Side-chain swaps in a minibinder for a Cephalotus follicularis RVP_2 domain

The starting design is an 82-residue minibinder that lays one of its strands along the RVP_2 domain-containing protein of Cephalotus follicularis. All structures and binding effects described here are computed, and none has been measured.

Target, possibly a single domain of the protein: MRVHGTIGHCQVILLIDSSSTHNFFNNKVVENSGLSPNSEGSFEVAIANGEKLSSSGLYDGVCIMLQGVPMVVDFYLLPLGGYDAVLGAQWLRTLGPILWEFSKLQMSFSTCGSNVVLQGMHRPENRL

Starting design: GLYREGSYEMYRNPERRSAALRVEYDENDPVLFLLVEDGRLLMQVYDSAEDVEIDESWEPVDAPVSYDDVEDVRRMLLEELQ

Computed backbone of the complex, before any changes:
């Protein structure tokens, strides 16, 4: 499910992906936000087809806004296609029970005593 | 998705009319528990396998599992309840 949000005042598209163990964002988010890494160097992330990708930095304590909800998330830098960031299990584990409502393209959870509903993006259709 | 190859365990609970999927990656990674009950998909992500409690009411299902998104998991678990 893809959602709109902001990272450091930069408008972004985030993929919520329970099959990702970590959170990632694209280099263009870093370039547009002026963030600095907490740790430099490379490390490898394995993907489903056995291919490995190299991440070039960890960015701790990044402030994001998800549809009016402020959050603090740690991101690894990774080249991404079709979205600007990935929110994985490292983020999802902080939300407690999550209700998925696919008929509405929504996910619901509680944070800081408040109920939150995130609205997923509808996929654009090709007309050609 | 970005993910590691995981260990998948499927369960059903006839008394609750529910089915569930437990997903483990590495020892230090979170554990996913996805549950279909009353046509609703619930998910909880735990810090470790010790936090996930599976009692005797949950019966293992012998099926190969690979998942790409939570909608595929929901569909698969609903089929198991039939």
């Amino acid at each position: 499910m893809r959602v709109h949000g902001t990272i450091g005042h930069c408008q972004v598209i985030l993929l919520i992906d329970s099959s990702s163990t970590h959170n990632f964002f694209n280099n263009k988010v870093v370039e547009n936000s002026g963030l600095s890494p907490n740790s430099e160097g490379s490390f490898e992330v394995a993907i489903a087809n056995g291919e490995k990708l190299s991440s070039s930095g960890l960015y701790d304590g990044v402030c994001i806004m998800l549809q009016g909800v402020p959050m603090v998330v740690d991101f690894y830098l990774l080249p991404l296609g079709g979205y600007d960031a990935v929110l994985g299990a490292q983020w999802l584990r902080t939300l407690g029970p999550i209700l998925w409502e696919f008929s509405k393209l929504q996910m619901s959870f509680s944070t800081c005593g408040s109920n939150v509903v995130l609205q997923g993006m509808h996929r654009p259709e090709n007309r050609l | 998705g970005l993910y590691r190859e995981g260990s998948y365990e499927m369960y059903r609970n006839p008394e609750r009319r529910s089915a569930a999927l437990r997903v483990e990656y590495d020892e230090n990674d979170p554990v996913l528990f996805l549950l279909v009950e009353d046509g609703r998909l619930l998910m909880q992500v735990y810090d470790s396998a010790e936090d996930v409690e599976i009692d005797e009411s949950w019966e293992p299902v012998d099926a190969p599992v690979s998942y790409d998104d939570v909608e595929d998991v929901r569909r698969m678990l609903l089929e198991e309840l039939q």

In the binder's fourth strand, Leu41 and Met43 form backbone hydrogen bonds with target Trp100 and Ile98. The binder's helix rests against target Trp100 and Phe102, and its Asp47 forms a salt bridge with target Arg93. Its N-terminal loop, Tyr25 and Tyr67 meet the target loop running from Ser18 to Thr21. Each candidate is made from the best design so far, the incumbent, and compared with it.

1. Swapping arginine 40 to lysine leaves predicted binding about the same. Both side chains lie against target Leu99 from the fourth strand, and their similar hydrocarbon stems probably serve equally well. The starting design remains the incumbent.

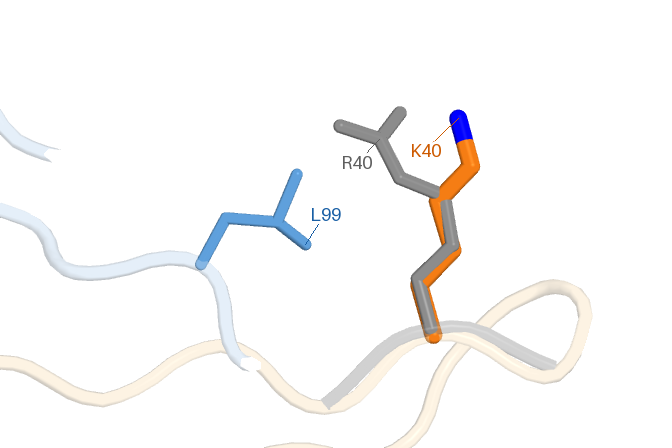
Arginine 40 to lysine beside target Leu99, with the old side chain gray, the new one orange and target residues blue. Only one of the repeated predictions is pictured each time, with dashes for its possible hydrogen bonds; the discussion ignores those that don't recur across predictions.

2. With glycine 1 to arginine, glutamine 44 to phenylalanine and valine 45 to tyrosine, the candidate is predicted to bind far worse. In the incumbent, Gly1 only grazes the target, while in the fourth strand Gln44 meets target Gly96 and Pro97, and Val45 meets target Leu92 and Arg93. Aromatic rings may crowd this stretch, but the candidate has no reliable pose and no single swap can be blamed.

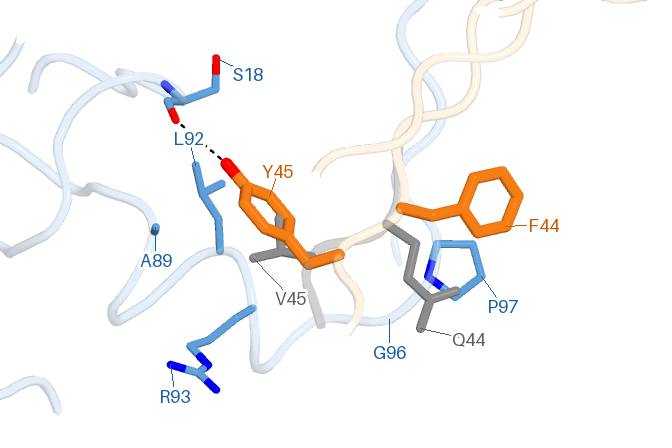
Valine 45 to tyrosine and glutamine 44 to phenylalanine, with target Leu92, Arg93, Gly96 and Pro97.

3. The combination of leucine 2 to threonine, tyrosine 25 to valine and valine 70 to alanine is predicted to bind far worse, and its placement is uncertain. The original Leu2 touches target Phe24, Ile47 and Leu78; Tyr25, in the second strand, touches target Thr21; and Val70, in the helix, touches target Trp100 and Phe102. Every replacement is smaller, so lost nonpolar packing is a plausible cause.

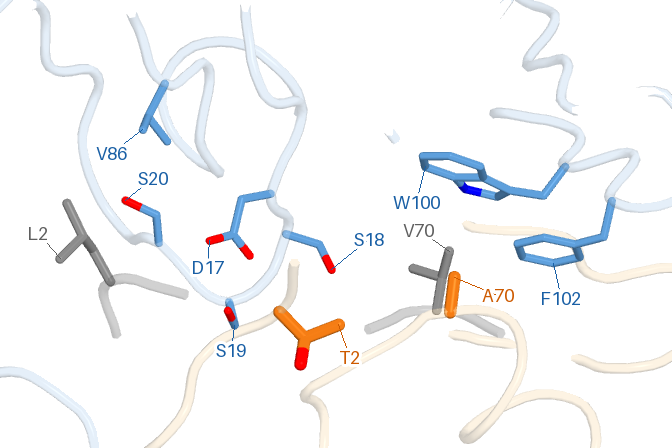
Leucine 2 to threonine and valine 70 to alanine, laid onto the earlier pose, with target Ser20, Val86, Trp100 and Phe102.

4. Changing leucine 42 to phenylalanine and methionine 43 to lysine gives a candidate predicted to bind far worse. In the incumbent's fourth strand, Leu42 rests on target Leu99, and Met43 reaches among target Ser18, Leu92, Ile98 and Trp100. No trustworthy pose emerges. Either the bulkier ring or a positive charge in that recess could be responsible.

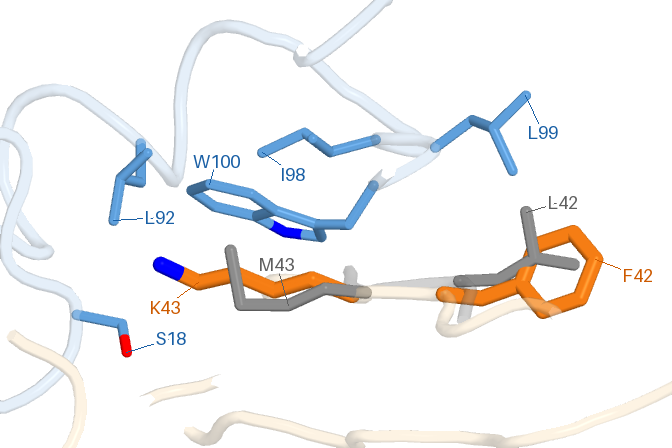
Methionine 43 to lysine and leucine 42 to phenylalanine, laid onto the earlier pose, with target Ser18, Leu92, Ile98, Leu99 and Trp100.

5. The candidate carrying methionine 43 to glutamate is predicted to bind far better and becomes the incumbent. Methionine only packs in the recess, whereas glutamate hydrogen-bonds to target Ser18 and Trp100, keeping the backbone bond to Ile98. Binder Val45 also gains contact with target Ala89. Although the site looks largely hydrophobic, a serine hydroxyl and an indole NH can both donate hydrogen bonds, and a carboxylate appears well placed to accept them.

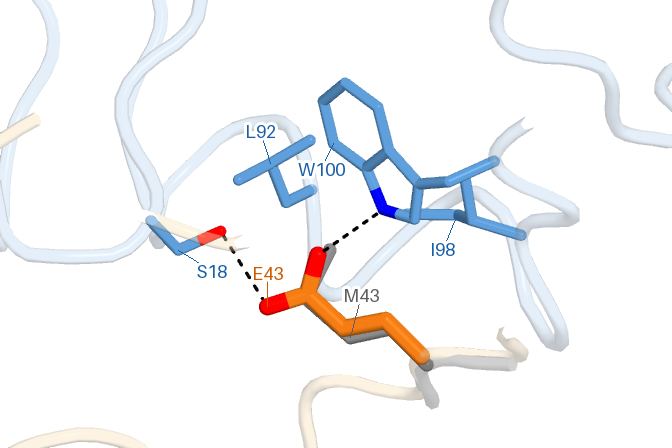
Methionine 43 to glutamate among target Ser18, Leu92, Ile98 and Trp100.

6. Aspartate 26 to glycine makes no appreciable difference to predicted binding, and is not kept. This loop aspartate only brushes target Lys52, and glycine has no lasting contact, so the opposite charges probably contribute little. Binder Tyr25 gains a hydrogen bond to the backbone of target Ser18 and packing on Thr21, without evident benefit.

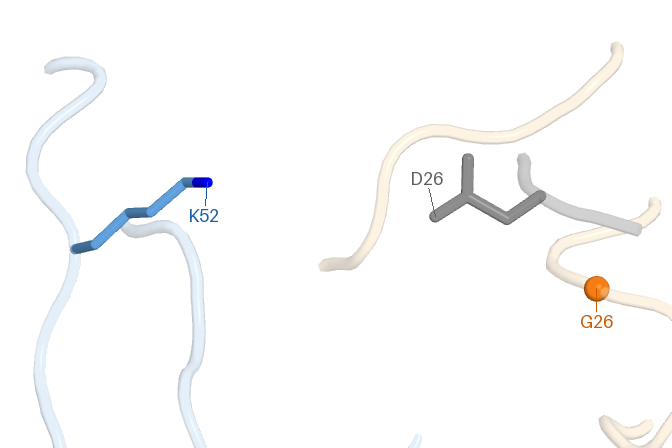
Aspartate 26 to glycine near target Lys52.

7. Predicted binding is also essentially unchanged by arginine 4 to glutamate, so the incumbent stands. The arginine, in the N-terminal loop, skims target Thr21, Ala46 and their neighbors; glutamate skims only Thr21. Binder Tyr25 gains the same contacts as in the previous candidate. Tolerance of a reversed charge suggests that position 4 is peripheral.

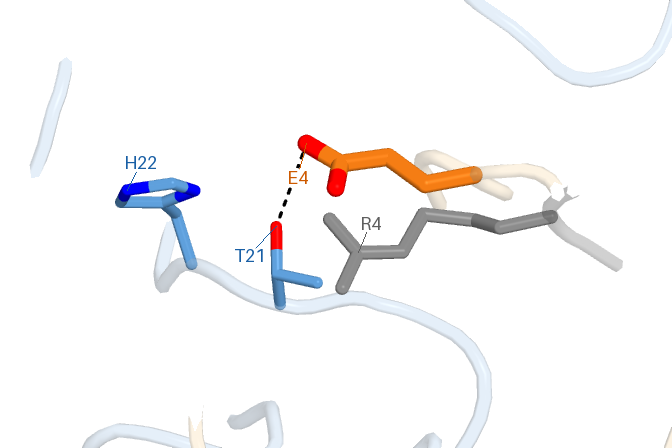
Arginine 4 to glutamate near target Thr21 and His22, with the old binder laid onto the new pose.

8. Together, leucine 32 to threonine and glutamate 71 to methionine yield a candidate that is predicted to bind far worse and cannot be placed with confidence. Leu32, in the third strand, meets target Ser18 in the starting design, and Glu71 lies against target Phe102 from the helix. Threonine might weaken packing near the Glu43 site, but the two swaps cannot be separated.

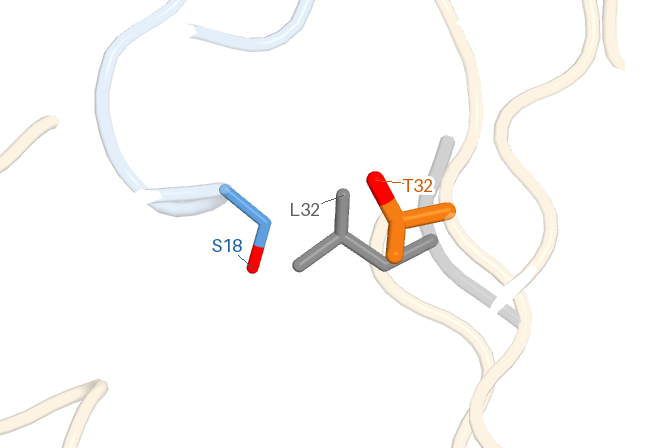
Leucine 32 to threonine beside target Ser18.

9. With arginine 4 to lysine, the candidate is predicted to bind about as well as the incumbent, which stays. Lysine settles against target Thr21, replacing arginine's glancing contacts. Neither charge nor this extra packing seems to matter much here.

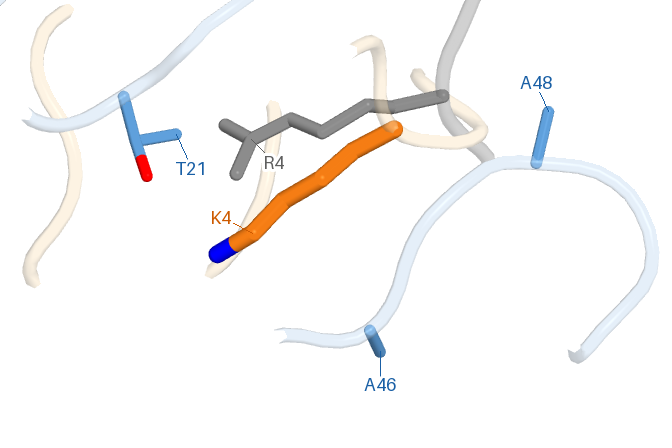
Arginine 4 to lysine near target Thr21, Ala46 and Ala48, with the old binder laid onto the new pose.

10. Aspartate 29 to tryptophan is neutral for predicted binding and is not carried forward. The loop aspartate hardly reaches target Thr21, while the indole spreads over target His22, Ala89, Gln90 and Arg93. The contacts do not explain why this larger footprint brings no gain.

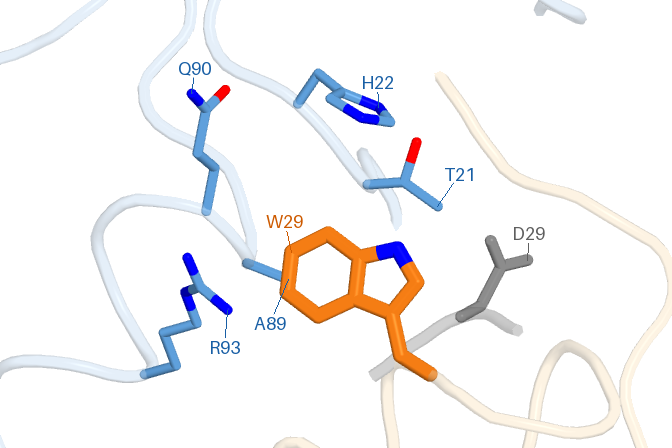
Aspartate 29 to tryptophan, with target Thr21, His22, Ala89, Gln90 and Arg93.

11. After leucine 41 to valine, the design is predicted to bind far worse. Valine retains the fourth strand's backbone bond to target Trp100 and the packing against it, and even touches Phe102, while binder Arg4 gains contact with target Thr21. These contacts do not account for the loss. Possibly the shorter side chain, branched close to the backbone, fits the aromatic surface less snugly.

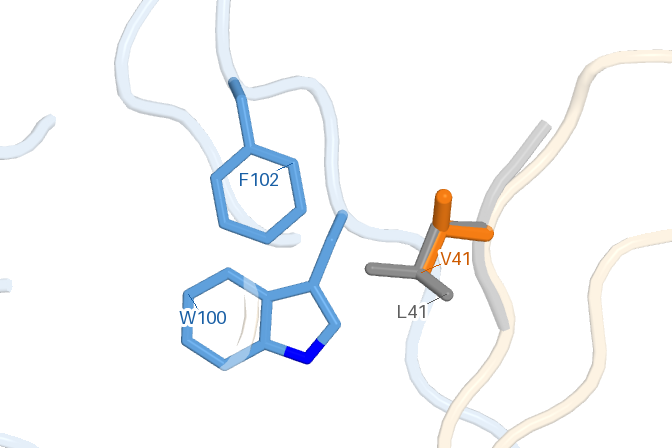
Leucine 41 to valine against target Trp100 and Phe102.

12. The pair arginine 40 to isoleucine and glutamate 71 to lysine is predicted to bind worse. Isoleucine still meets target Leu99, but lysine loses glutamate's contact with target Phe102, and binder Val70 no longer packs on Trp100 or Phe102. This points to a loosened helix contact, although neither swap is isolated.

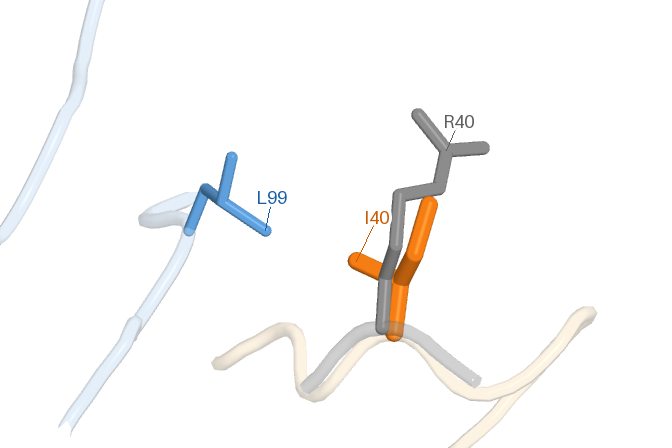
Arginine 40 to isoleucine beside target Leu99.

13. With tyrosine 25 to glutamine and tyrosine 67 to phenylalanine, the candidate is predicted to bind better and takes over as incumbent. Position 25 shifts its contact from target Ser19 to Thr21. Loop residue Tyr67, which initially hydrogen-bonded to target Ser18, has no stable contact in the Glu43 design, whereas phenylalanine packs on Ser18 and Ser19. Binder Gly1 also gains hydrogen bonds to target Thr21, and binder Tyr3 meets target Ser20. With Glu43 engaging Ser18, the hydroxyl at 67 may be redundant, but the gain belongs to the pair.

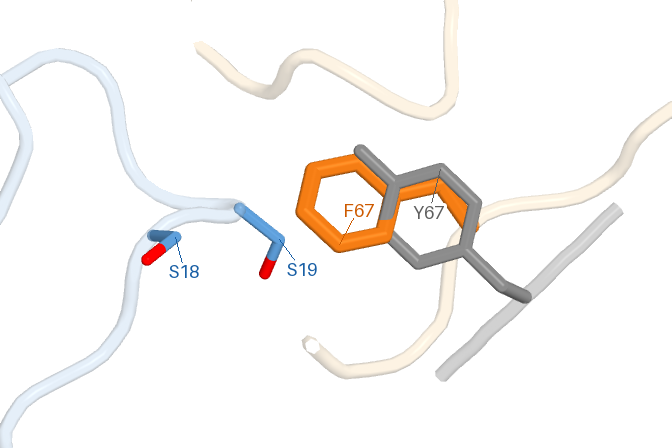
Tyrosine 67 to phenylalanine beside target Ser18 and Ser19, with the old binder laid onto the new pose.

14. Asparagine 28 to serine with proline 30 to leucine leaves predicted binding level, and the incumbent holds. In this loop, serine grazes target Thr21 where asparagine had no persistent contact, and leucine adds target Gln90 to proline's partners, Ala89 and Arg93. Binder Gln25 gains a hydrogen bond to target Thr21 and binder Leu2 reaches target Phe24, but the recently gained Gly1 and Tyr3 contacts vanish. Gains and losses may cancel.

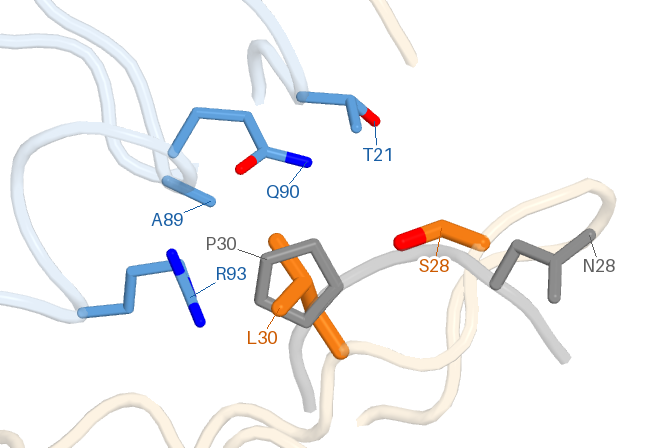
Proline 30 to leucine and asparagine 28 to serine, with target Thr21, Ala89, Gln90 and Arg93.

15. Combining glutamine 25 to tyrosine, asparagine 28 to serine and proline 30 to leucine produces a candidate predicted to bind better, and all three swaps are kept. Glutamine only packs on target Thr21; the restored tyrosine also reaches Ala89 and hydrogen-bonds to the Ser18 backbone. Leu30 again covers target Ala89, Gln90 and Arg93, with Ser28 at the margin. Binder Glu43 gains packing on target Ile98, while the Gly1 bonds are again lost. Only Tyr25 distinguishes this candidate from the last, so it appears to supply the advantage in this setting, perhaps by bridging the target's loop and helix.

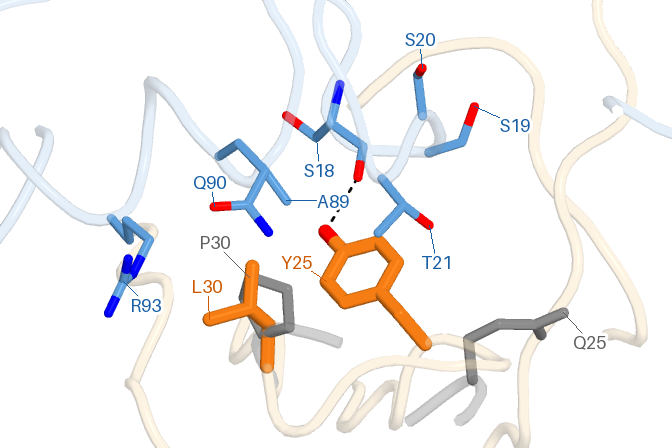
Glutamine 25 to tyrosine and proline 30 to leucine, with target Ser18, Thr21, Ala89, Gln90 and Arg93.

16. Serine 28 to alanine with glutamate 43 to aspartate is predicted to bind far worse. Alanine gives up serine's faint contacts with target Thr21 and Gln90. Aspartate keeps glutamate's hydrogen bonds but loses its packing on target Ile98, while binder Tyr25 loses target Ala89 and binder Leu30 loses target Gln90. A carboxylate on a shorter stem may distort the surrounding fit, though the alanine cannot be excluded as a cause.

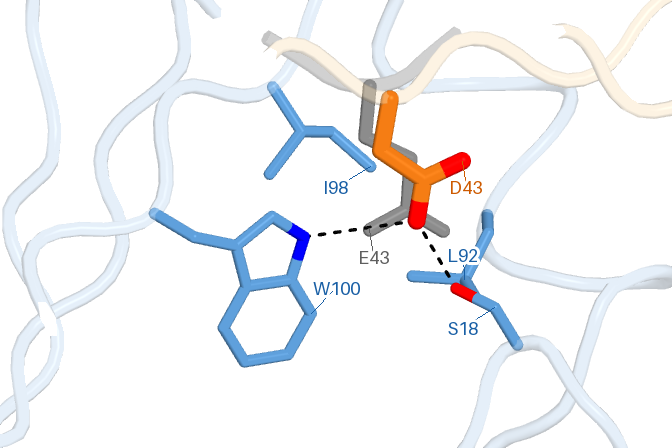
Glutamate 43 to aspartate among target Ser18, Leu92, Ile98 and Trp100.

The best design is candidate 15, which differs from the start by Ser28, Leu30, Glu43 and Phe67. Its interface is modelled with confidence, and it is predicted to bind far better than the starting design.

Final design: GLYREGSYEMYRNPERRSAALRVEYDESDLVLFLLVEDGRLLEQVYDSAEDVEIDESWEPVDAPVSFDDVEDVRRMLLEELQ

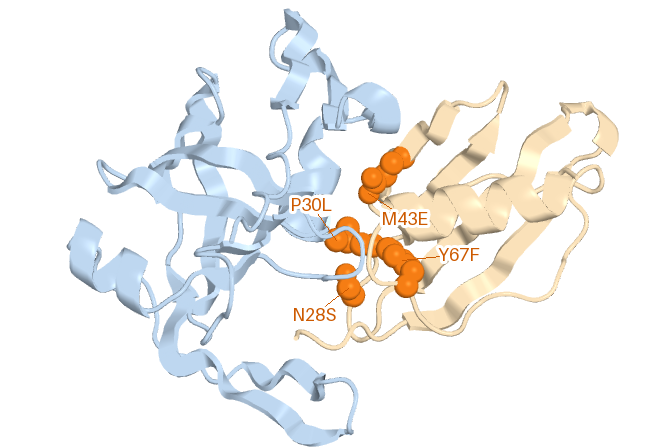
The final complex, with the target pale blue, the binder pale orange and side chains that differ from the start as orange spheres.

The predictions favor a binder whose strand pairs with target Ile98 and Trp100, with glutamate at binder position 43 to engage target Ser18 and Trp100, and leucine rather than valine at 41. They favor keeping the helix against target Phe102 through Val70 and Glu71. Around target Ser18 and Ala89, the preferred combination is Tyr25, Leu30 and Phe67, although the last two are never tested alone. Binder positions 4, 26 and 29 tolerate the swaps tried, and 40 accepts either basic residue. On the weaker evidence of combined swaps, the predictions argue against lysine or aspartate at 43, aromatic rings at 42, 44 and 45, smaller side chains at 2, 32 and 70, and replacing Glu71.